The starting design is an 88-residue helical minibinder that lays its first and third helices against a transcription elongation factor from Alphaproteobacteria.

Target: MASERSAAELDQDPLIVADGRQSDAAAALQRGVCRTLRAFGHSVITELPLANGRRADVVALSASGDIMIVEIKSCLTDYRTDGKWHEYLDFCDRLYFAVSADFPNEVIPERAGLILADRYGAELVREPTEERLNAARRKTMMLCFARAAALRLQHHLDPGCGLRS

Starting design: SAEEERRRRLQREANAAVLRLRAKLAELFESGGDPRIRRELIADIEAEIRELRRLIAEMTHPKDRRHYQDLLRVVEKRKREAIEAQAQ

On the binder's first helix, Arg7, Arg8 and Gln11 meet the target's Glu106, while Asn15, Val18, Leu19 and Arg22 run from target Ala101 across the strands bearing Leu116 and Glu123. On the third helix, His67 and Leu71 rest against target Val125, and Arg78 pairs with target Glu123. All structures and outcomes here are model predictions, untested by experiment. Each trial mutates the best binder so far, called the parent.

Q: What comes of changing Arg12 to Glu, Ala16 to Glu and Leu71 to Tyr?

A: Predicted affinity falls sharply, and the variant has no reliable placement. In the parent, Arg12 touches target Asp102, Ala16 grazes Ala101 and Leu71 lies against Val125. New acids near Asp102 could be repelled, and tyrosine could crowd Val125, but the effects cannot be separated.

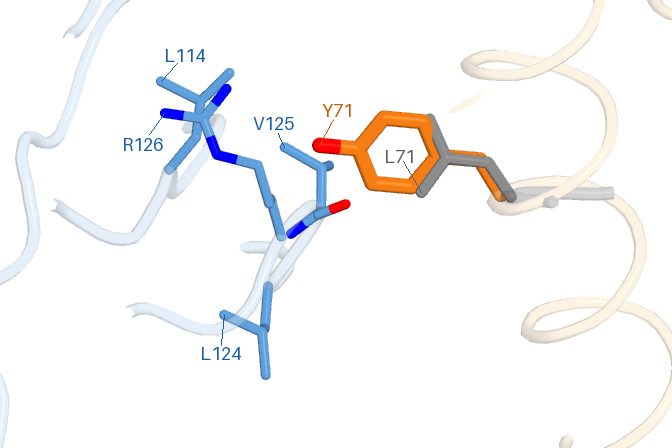
Leu71 to Tyr near target Leu114, Val125 and Arg126, with the old side chain gray, the new one orange and the target blue. Here and below, any dashes link polar atoms that lie close in one sampled model; only those that persist from model to model count as bonds in the text.

Q: How does the binder fare with Leu19 to Met, Arg22 to Leu and Leu71 to Phe?

A: It is predicted to bind far worse, with its position left uncertain. The parent's Leu19 covers target Leu116, Ala117 and Asp118, Arg22 meets Gly121 and Ala122, and Leu71 meets Val125. The replacements are all hydrophobic, so hydrophobicity alone seems insufficient here.

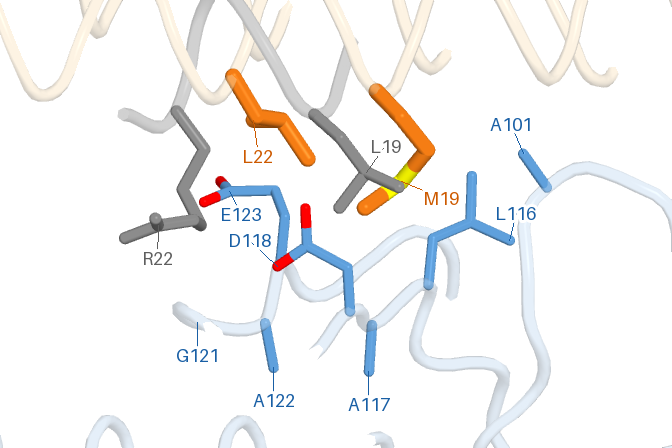
Leu19 to Met and Arg22 to Leu beside target Leu116, Asp118 and Ala122.

Q: What about Lys77 to Arg, in the third helix?

A: Predicted affinity is essentially unchanged, and the parent stays. The charge is preserved, and neither side chain keeps contact with the target.

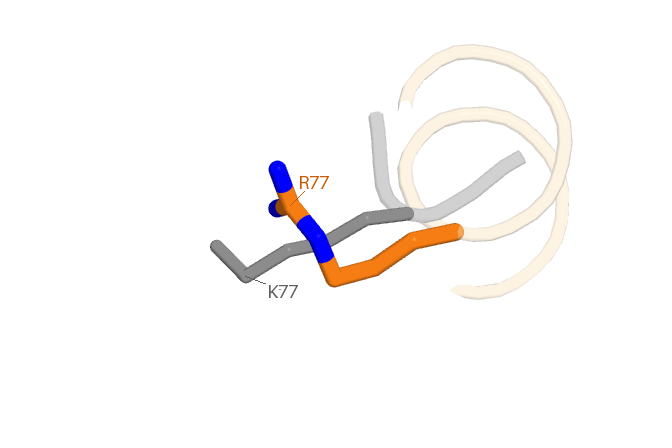
Lys77 to Arg, with no target residue close enough to draw.

Q: What does Gln11 to Glu do in the first helix?

A: The variant is expected to be a much weaker binder, and its docking is unresolved. Gln11 hydrogen-bonds to target Glu106. Glutamate has nearly the same shape but lacks the amide's hydrogen-bond donor, probably turning that attraction into repulsion.

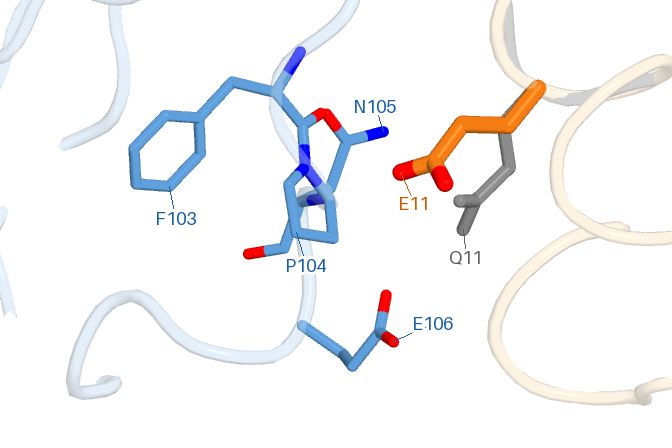
Gln11 to Glu near target Asn105 and Glu106.

Q: What follows from Ile45 to Ala and Glu58 to Asn in the second helix, with Asp70 to Asn in the third?

A: Predicted affinity rises, and this becomes the parent. None of these positions steadily touches the target before or after, and binder His67 loses its contact with target Val125, so the contacts do not explain the gain. Shedding negative charge might suit this acidic surface.

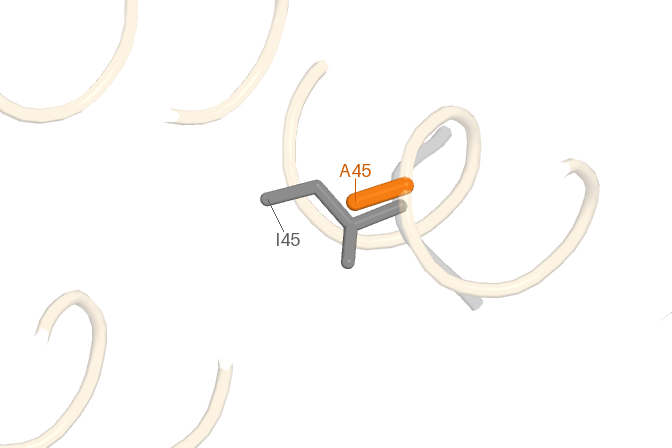
Ile45 to Ala, with no target residue within drawing range.

Q: How do Arg8 to Ile, Gln11 to Asp and Arg12 to Asn play out along the first helix?

A: Together they are expected to hurt badly, and no dependable complex emerges. In the parent, Arg8 touches target Pro104 and forms a salt bridge with Glu106, Gln11 hydrogen-bonds to Glu106, and Arg12 pairs with Asp102. Replacing these partners with neutral or acidic residues probably spoils the charge match.

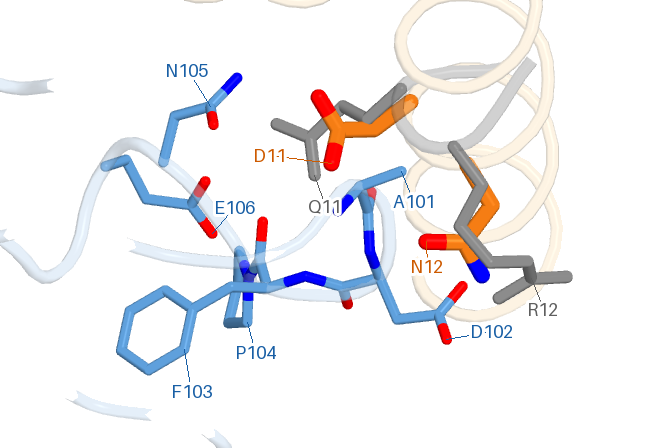
Gln11 to Asp and Arg12 to Asn near target Asp102, Asn105 and Glu106.

Q: What happens with Glu4 to Leu, near the start of that helix?

A: The design is predicted to bind more weakly. Glu4 sits near the like-charged target Glu106, which leucine only brushes. However, the salt bridges from binder Arg7 to Glu106 and Arg12 to Asp102 disappear, perhaps outweighing any relief from repulsion.

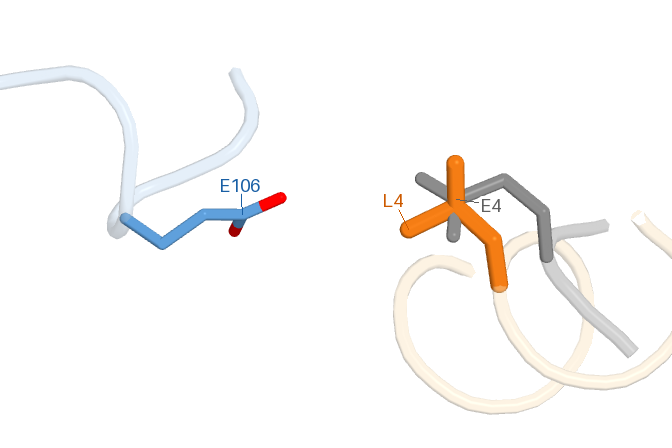
Glu4 to Leu beside target Glu106.

Q: And Val18 to Leu, farther along the same helix?

A: Predicted affinity drops steeply, with no trustworthy binding position. Val18 fits against target Leu116 and Glu123. Leucine is just one carbon larger and branches differently, which suggests little room to spare.

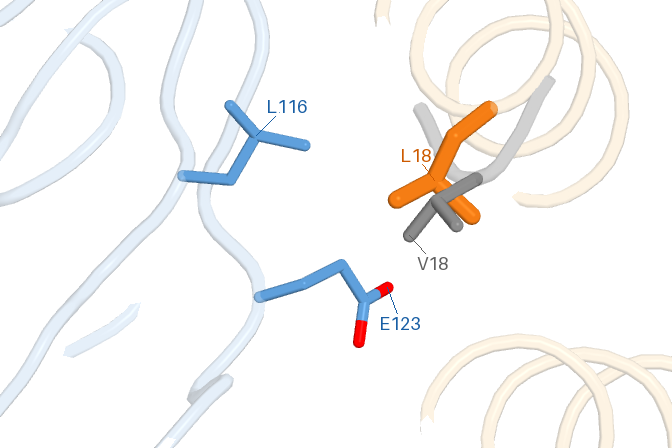
Val18 to Leu beside target Leu116 and Glu123.

Q: What is the effect of Arg7 to Tyr, also in the first helix?

A: The variant is predicted to bind more tightly and takes over as parent. Arg7's salt bridge to target Glu106 goes, and tyrosine finds no lasting partner. Binder Gln11 and Asn15 gain hydrogen bonds to target Asn105, while Val18 loses Leu116 and Leu19 loses Asp118. The benefit may be indirect, coming from a helix that settles better around Asn105.

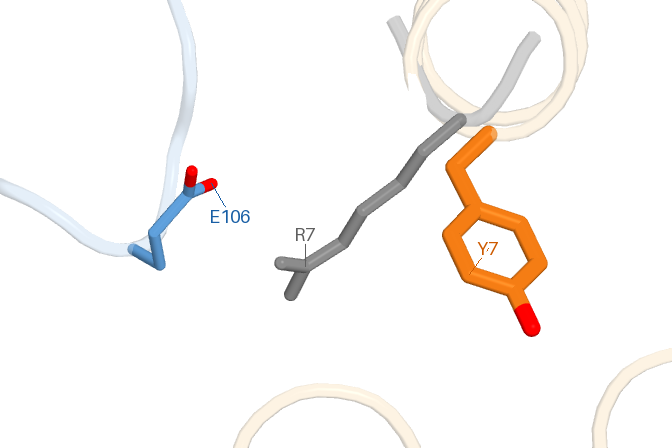
Arg7 to Tyr near target Glu106.

Q: Where do Val18 to Met, Leu19 to Ala and Lys63 to Tyr lead?

A: They are predicted to make binding far worse, leaving the arrangement in doubt. In this parent, Val18 touches target Glu123 and Leu19 covers Leu116 and Ala117. Lys63, on the third helix, hydrogen-bonds to the backbone of target Glu106 and Ile108 and lies against Glu110. Altered packing or the missing amine could be responsible.

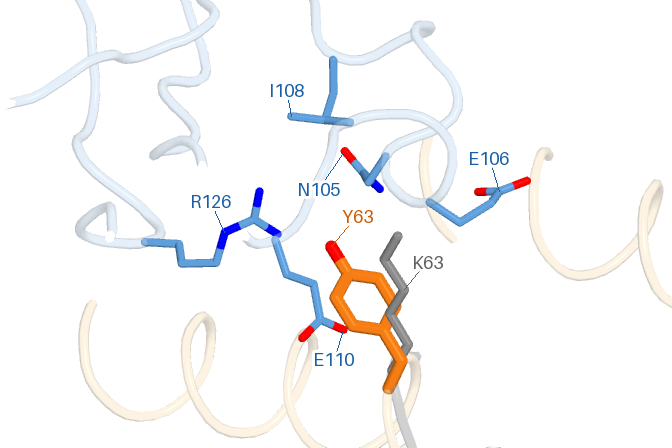
Lys63 to Tyr near target Glu106, Ile108 and Glu110.

Q: What does Asn15 to Gln do, midway along the first helix?

A: A large fall in predicted affinity follows. Asn15 hydrogen-bonds to target Asn105 and the backbone of Ala101, and nestles against Leu116. Glutamine holds no stable contact, and binder Gln11 and His67 also lose contacts with Asn105. The amide apparently needs asparagine's shorter reach.

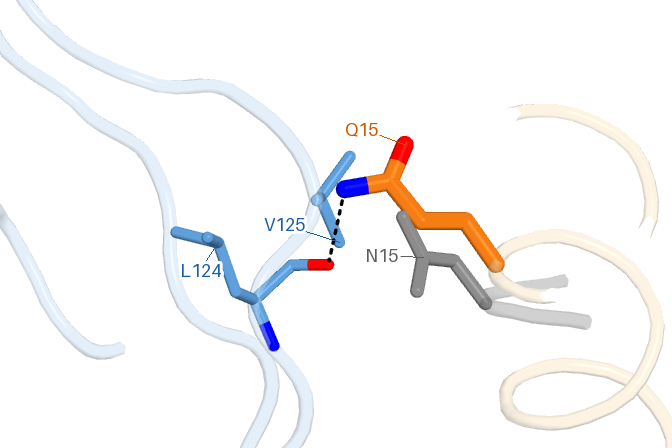
Asn15 to Gln, shown with target Leu124 and Val125.

Q: What results from Ala16 to Phe in the first helix, with Asp64 to Gly and His67 to Asn in the third?

A: This is expected to be a weaker binder. Phe16 makes fuller contact with target Ala101, and Gly64 removes a negative charge near Glu106. But position 67 trades its hydrogen bond to target Asn105 for contact with Arg126. Binder Asn15 also loses its bond to Asn105, and Arg66 its salt bridge to Glu110. These polar losses may outweigh the added packing.

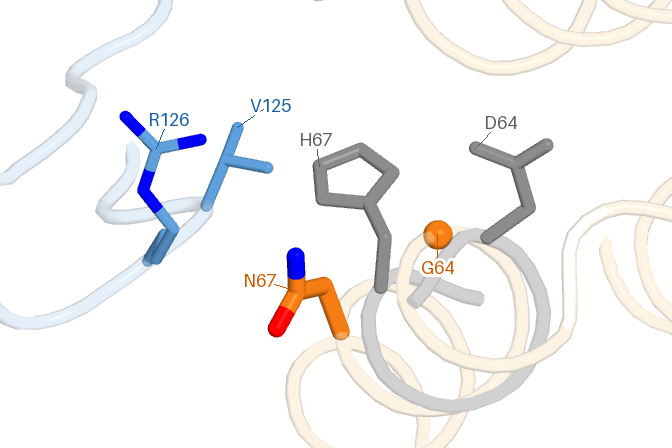
His67 to Asn and Asp64 to Gly, with target Val125 and Arg126.

Q: How about Arg22 to Met, Lys63 to Ser and Asn70 back to Asp?

A: Predicted affinity plunges, and the binder cannot be placed reliably. The parent's Arg22 lies along target Gly121, Ala122 and Glu123, Lys63 grips the backbone at Glu106 and Ile108, and Asn70 touches Val125. Each mutation makes the binder more negative, plausibly a poor match for this acidic face.

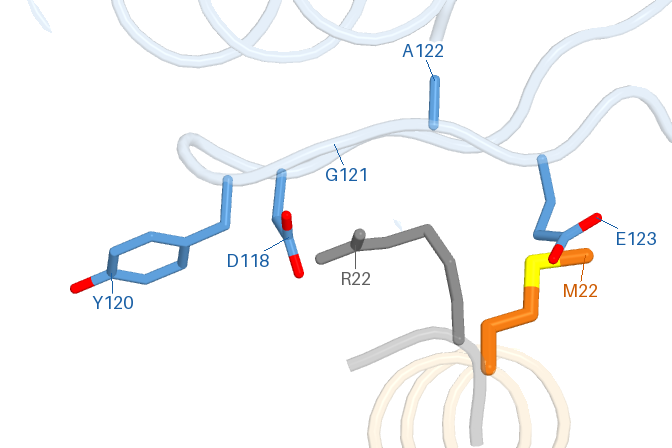
Arg22 to Met near target Asp118, Ala122 and Glu123.

Q: What does Arg22 to Gln do alone?

A: It is expected to hurt. Glutamine only skims target Thr36 and the Gly121 to Glu123 stretch that arginine covers, although binder Leu19 picks up Asp118 and Ala122. Arginine's length and charge probably both suit this spot.

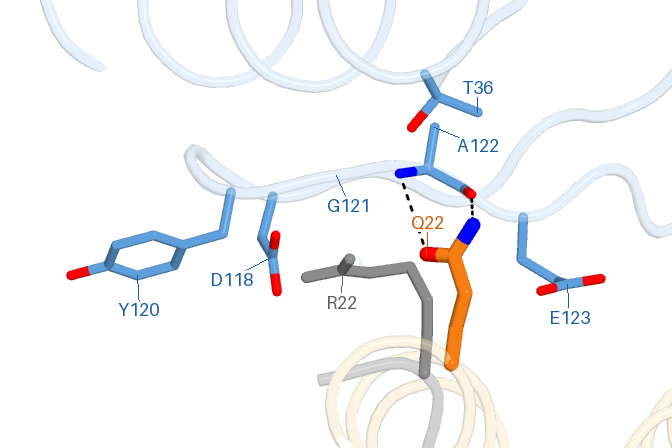
Arg22 to Gln among target Thr36, Gly121, Ala122 and Glu123.

Q: And Leu71 to Phe by itself?

A: The design is predicted to bind much more weakly. The binder shifts, and the ring meets target Glu123 where leucine met Val125. Binder Gln11 loses its hydrogen bond to Asn105, and Lys63 leaves Glu110. The ring seems too bulky, which may also bear on the earlier combinations with aromatics here.

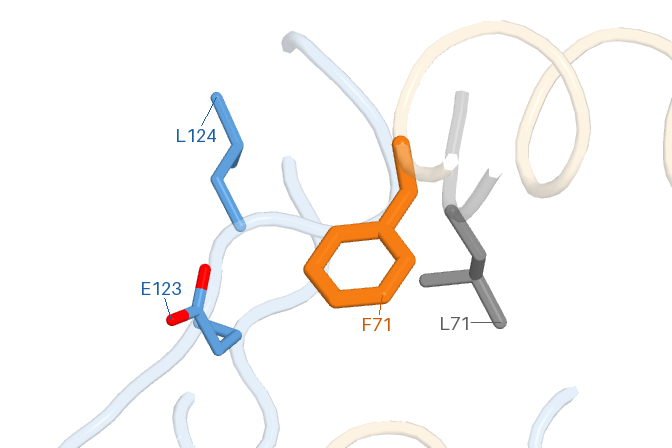
Leu71 to Phe with target Glu123 and Leu124.

Q: What if the mutation is Leu71 to Glu?

A: Predicted affinity falls, though less than with phenylalanine. Glutamate makes only glancing contact with target Leu116 and Val125, and binder Gln11 again loses its bond to Asn105. A charged group is likely a poor substitute for leucine against this hydrophobic patch.

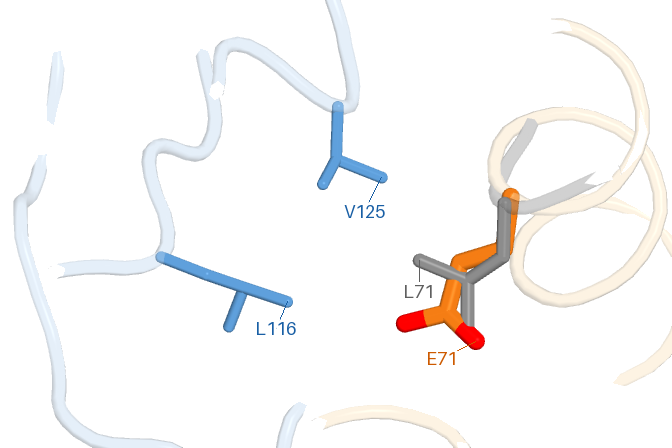
Leu71 to Glu beside target Leu116 and Val125.

Q: What do Arg8 to Tyr, Arg22 to Trp and Asn70 to Leu bring?

A: The variant is predicted to bind far worse. Tyr8 keeps target Pro104 but swaps the salt bridge to Glu106 for a hydrogen bond. Trp22 reaches Thr36 and bonds to the backbone of Ala122 but leaves Glu123, and position 70 moves from Val125 to Arg126. The new contacts may not make up for the lost positive charges.

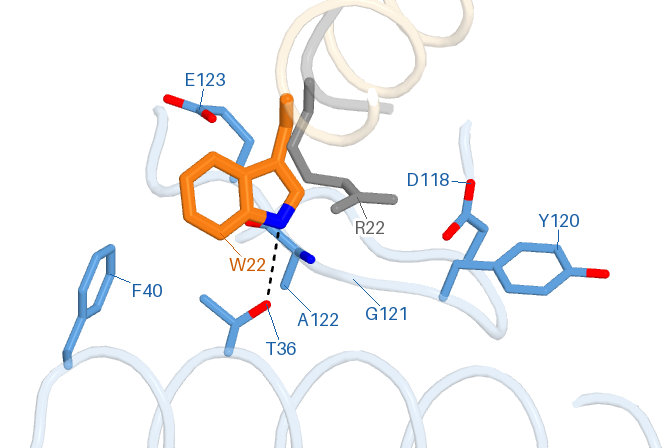
Arg22 to Trp near target Thr36, Gly121 and Ala122.

The best design overall carries Arg7 to Tyr, Ile45 to Ala, Glu58 to Asn and Asp70 to Asn. It is expected to be a much stronger binder than the starting design, and its interface is modelled with confidence.

Final design: SAEEERYRRLQREANAAVLRLRAKLAELFESGGDPRIRRELIADAEAEIRELRRLIANMTHPKDRRHYQNLLRVVEKRKREAIEAQAQ

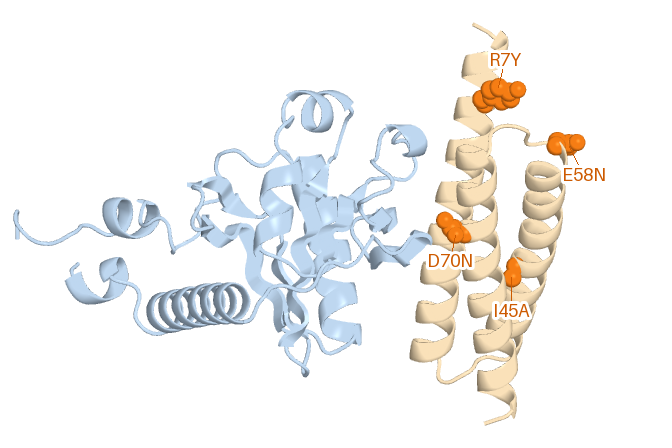
The final complex, with the target pale blue, the binder pale orange and the mutated side chains as orange spheres.

Against this target, the predictions favor neutral amides at binder positions 11 and 15 for hydrogen bonding around target Asn105, with the short asparagine at 15. They favor modest aliphatic side chains against the target's strands: Val18 at Glu123, Leu19 at Leu116 and Leu71 at Val125. Long, positive Arg22 suits the stretch from target Gly121 to Glu123.

The favored design also sets Arg8, Arg12, Lys63, Arg66 and Arg78 against the target's acidic residues, and His67 against Asn105, though none of these is varied alone. Not every salt bridge is needed, as position 7 shows. The predictions argue against an acid at 11 or 71, extra bulk at 15, 18 or 71, glutamine at 22 and leucine at 4.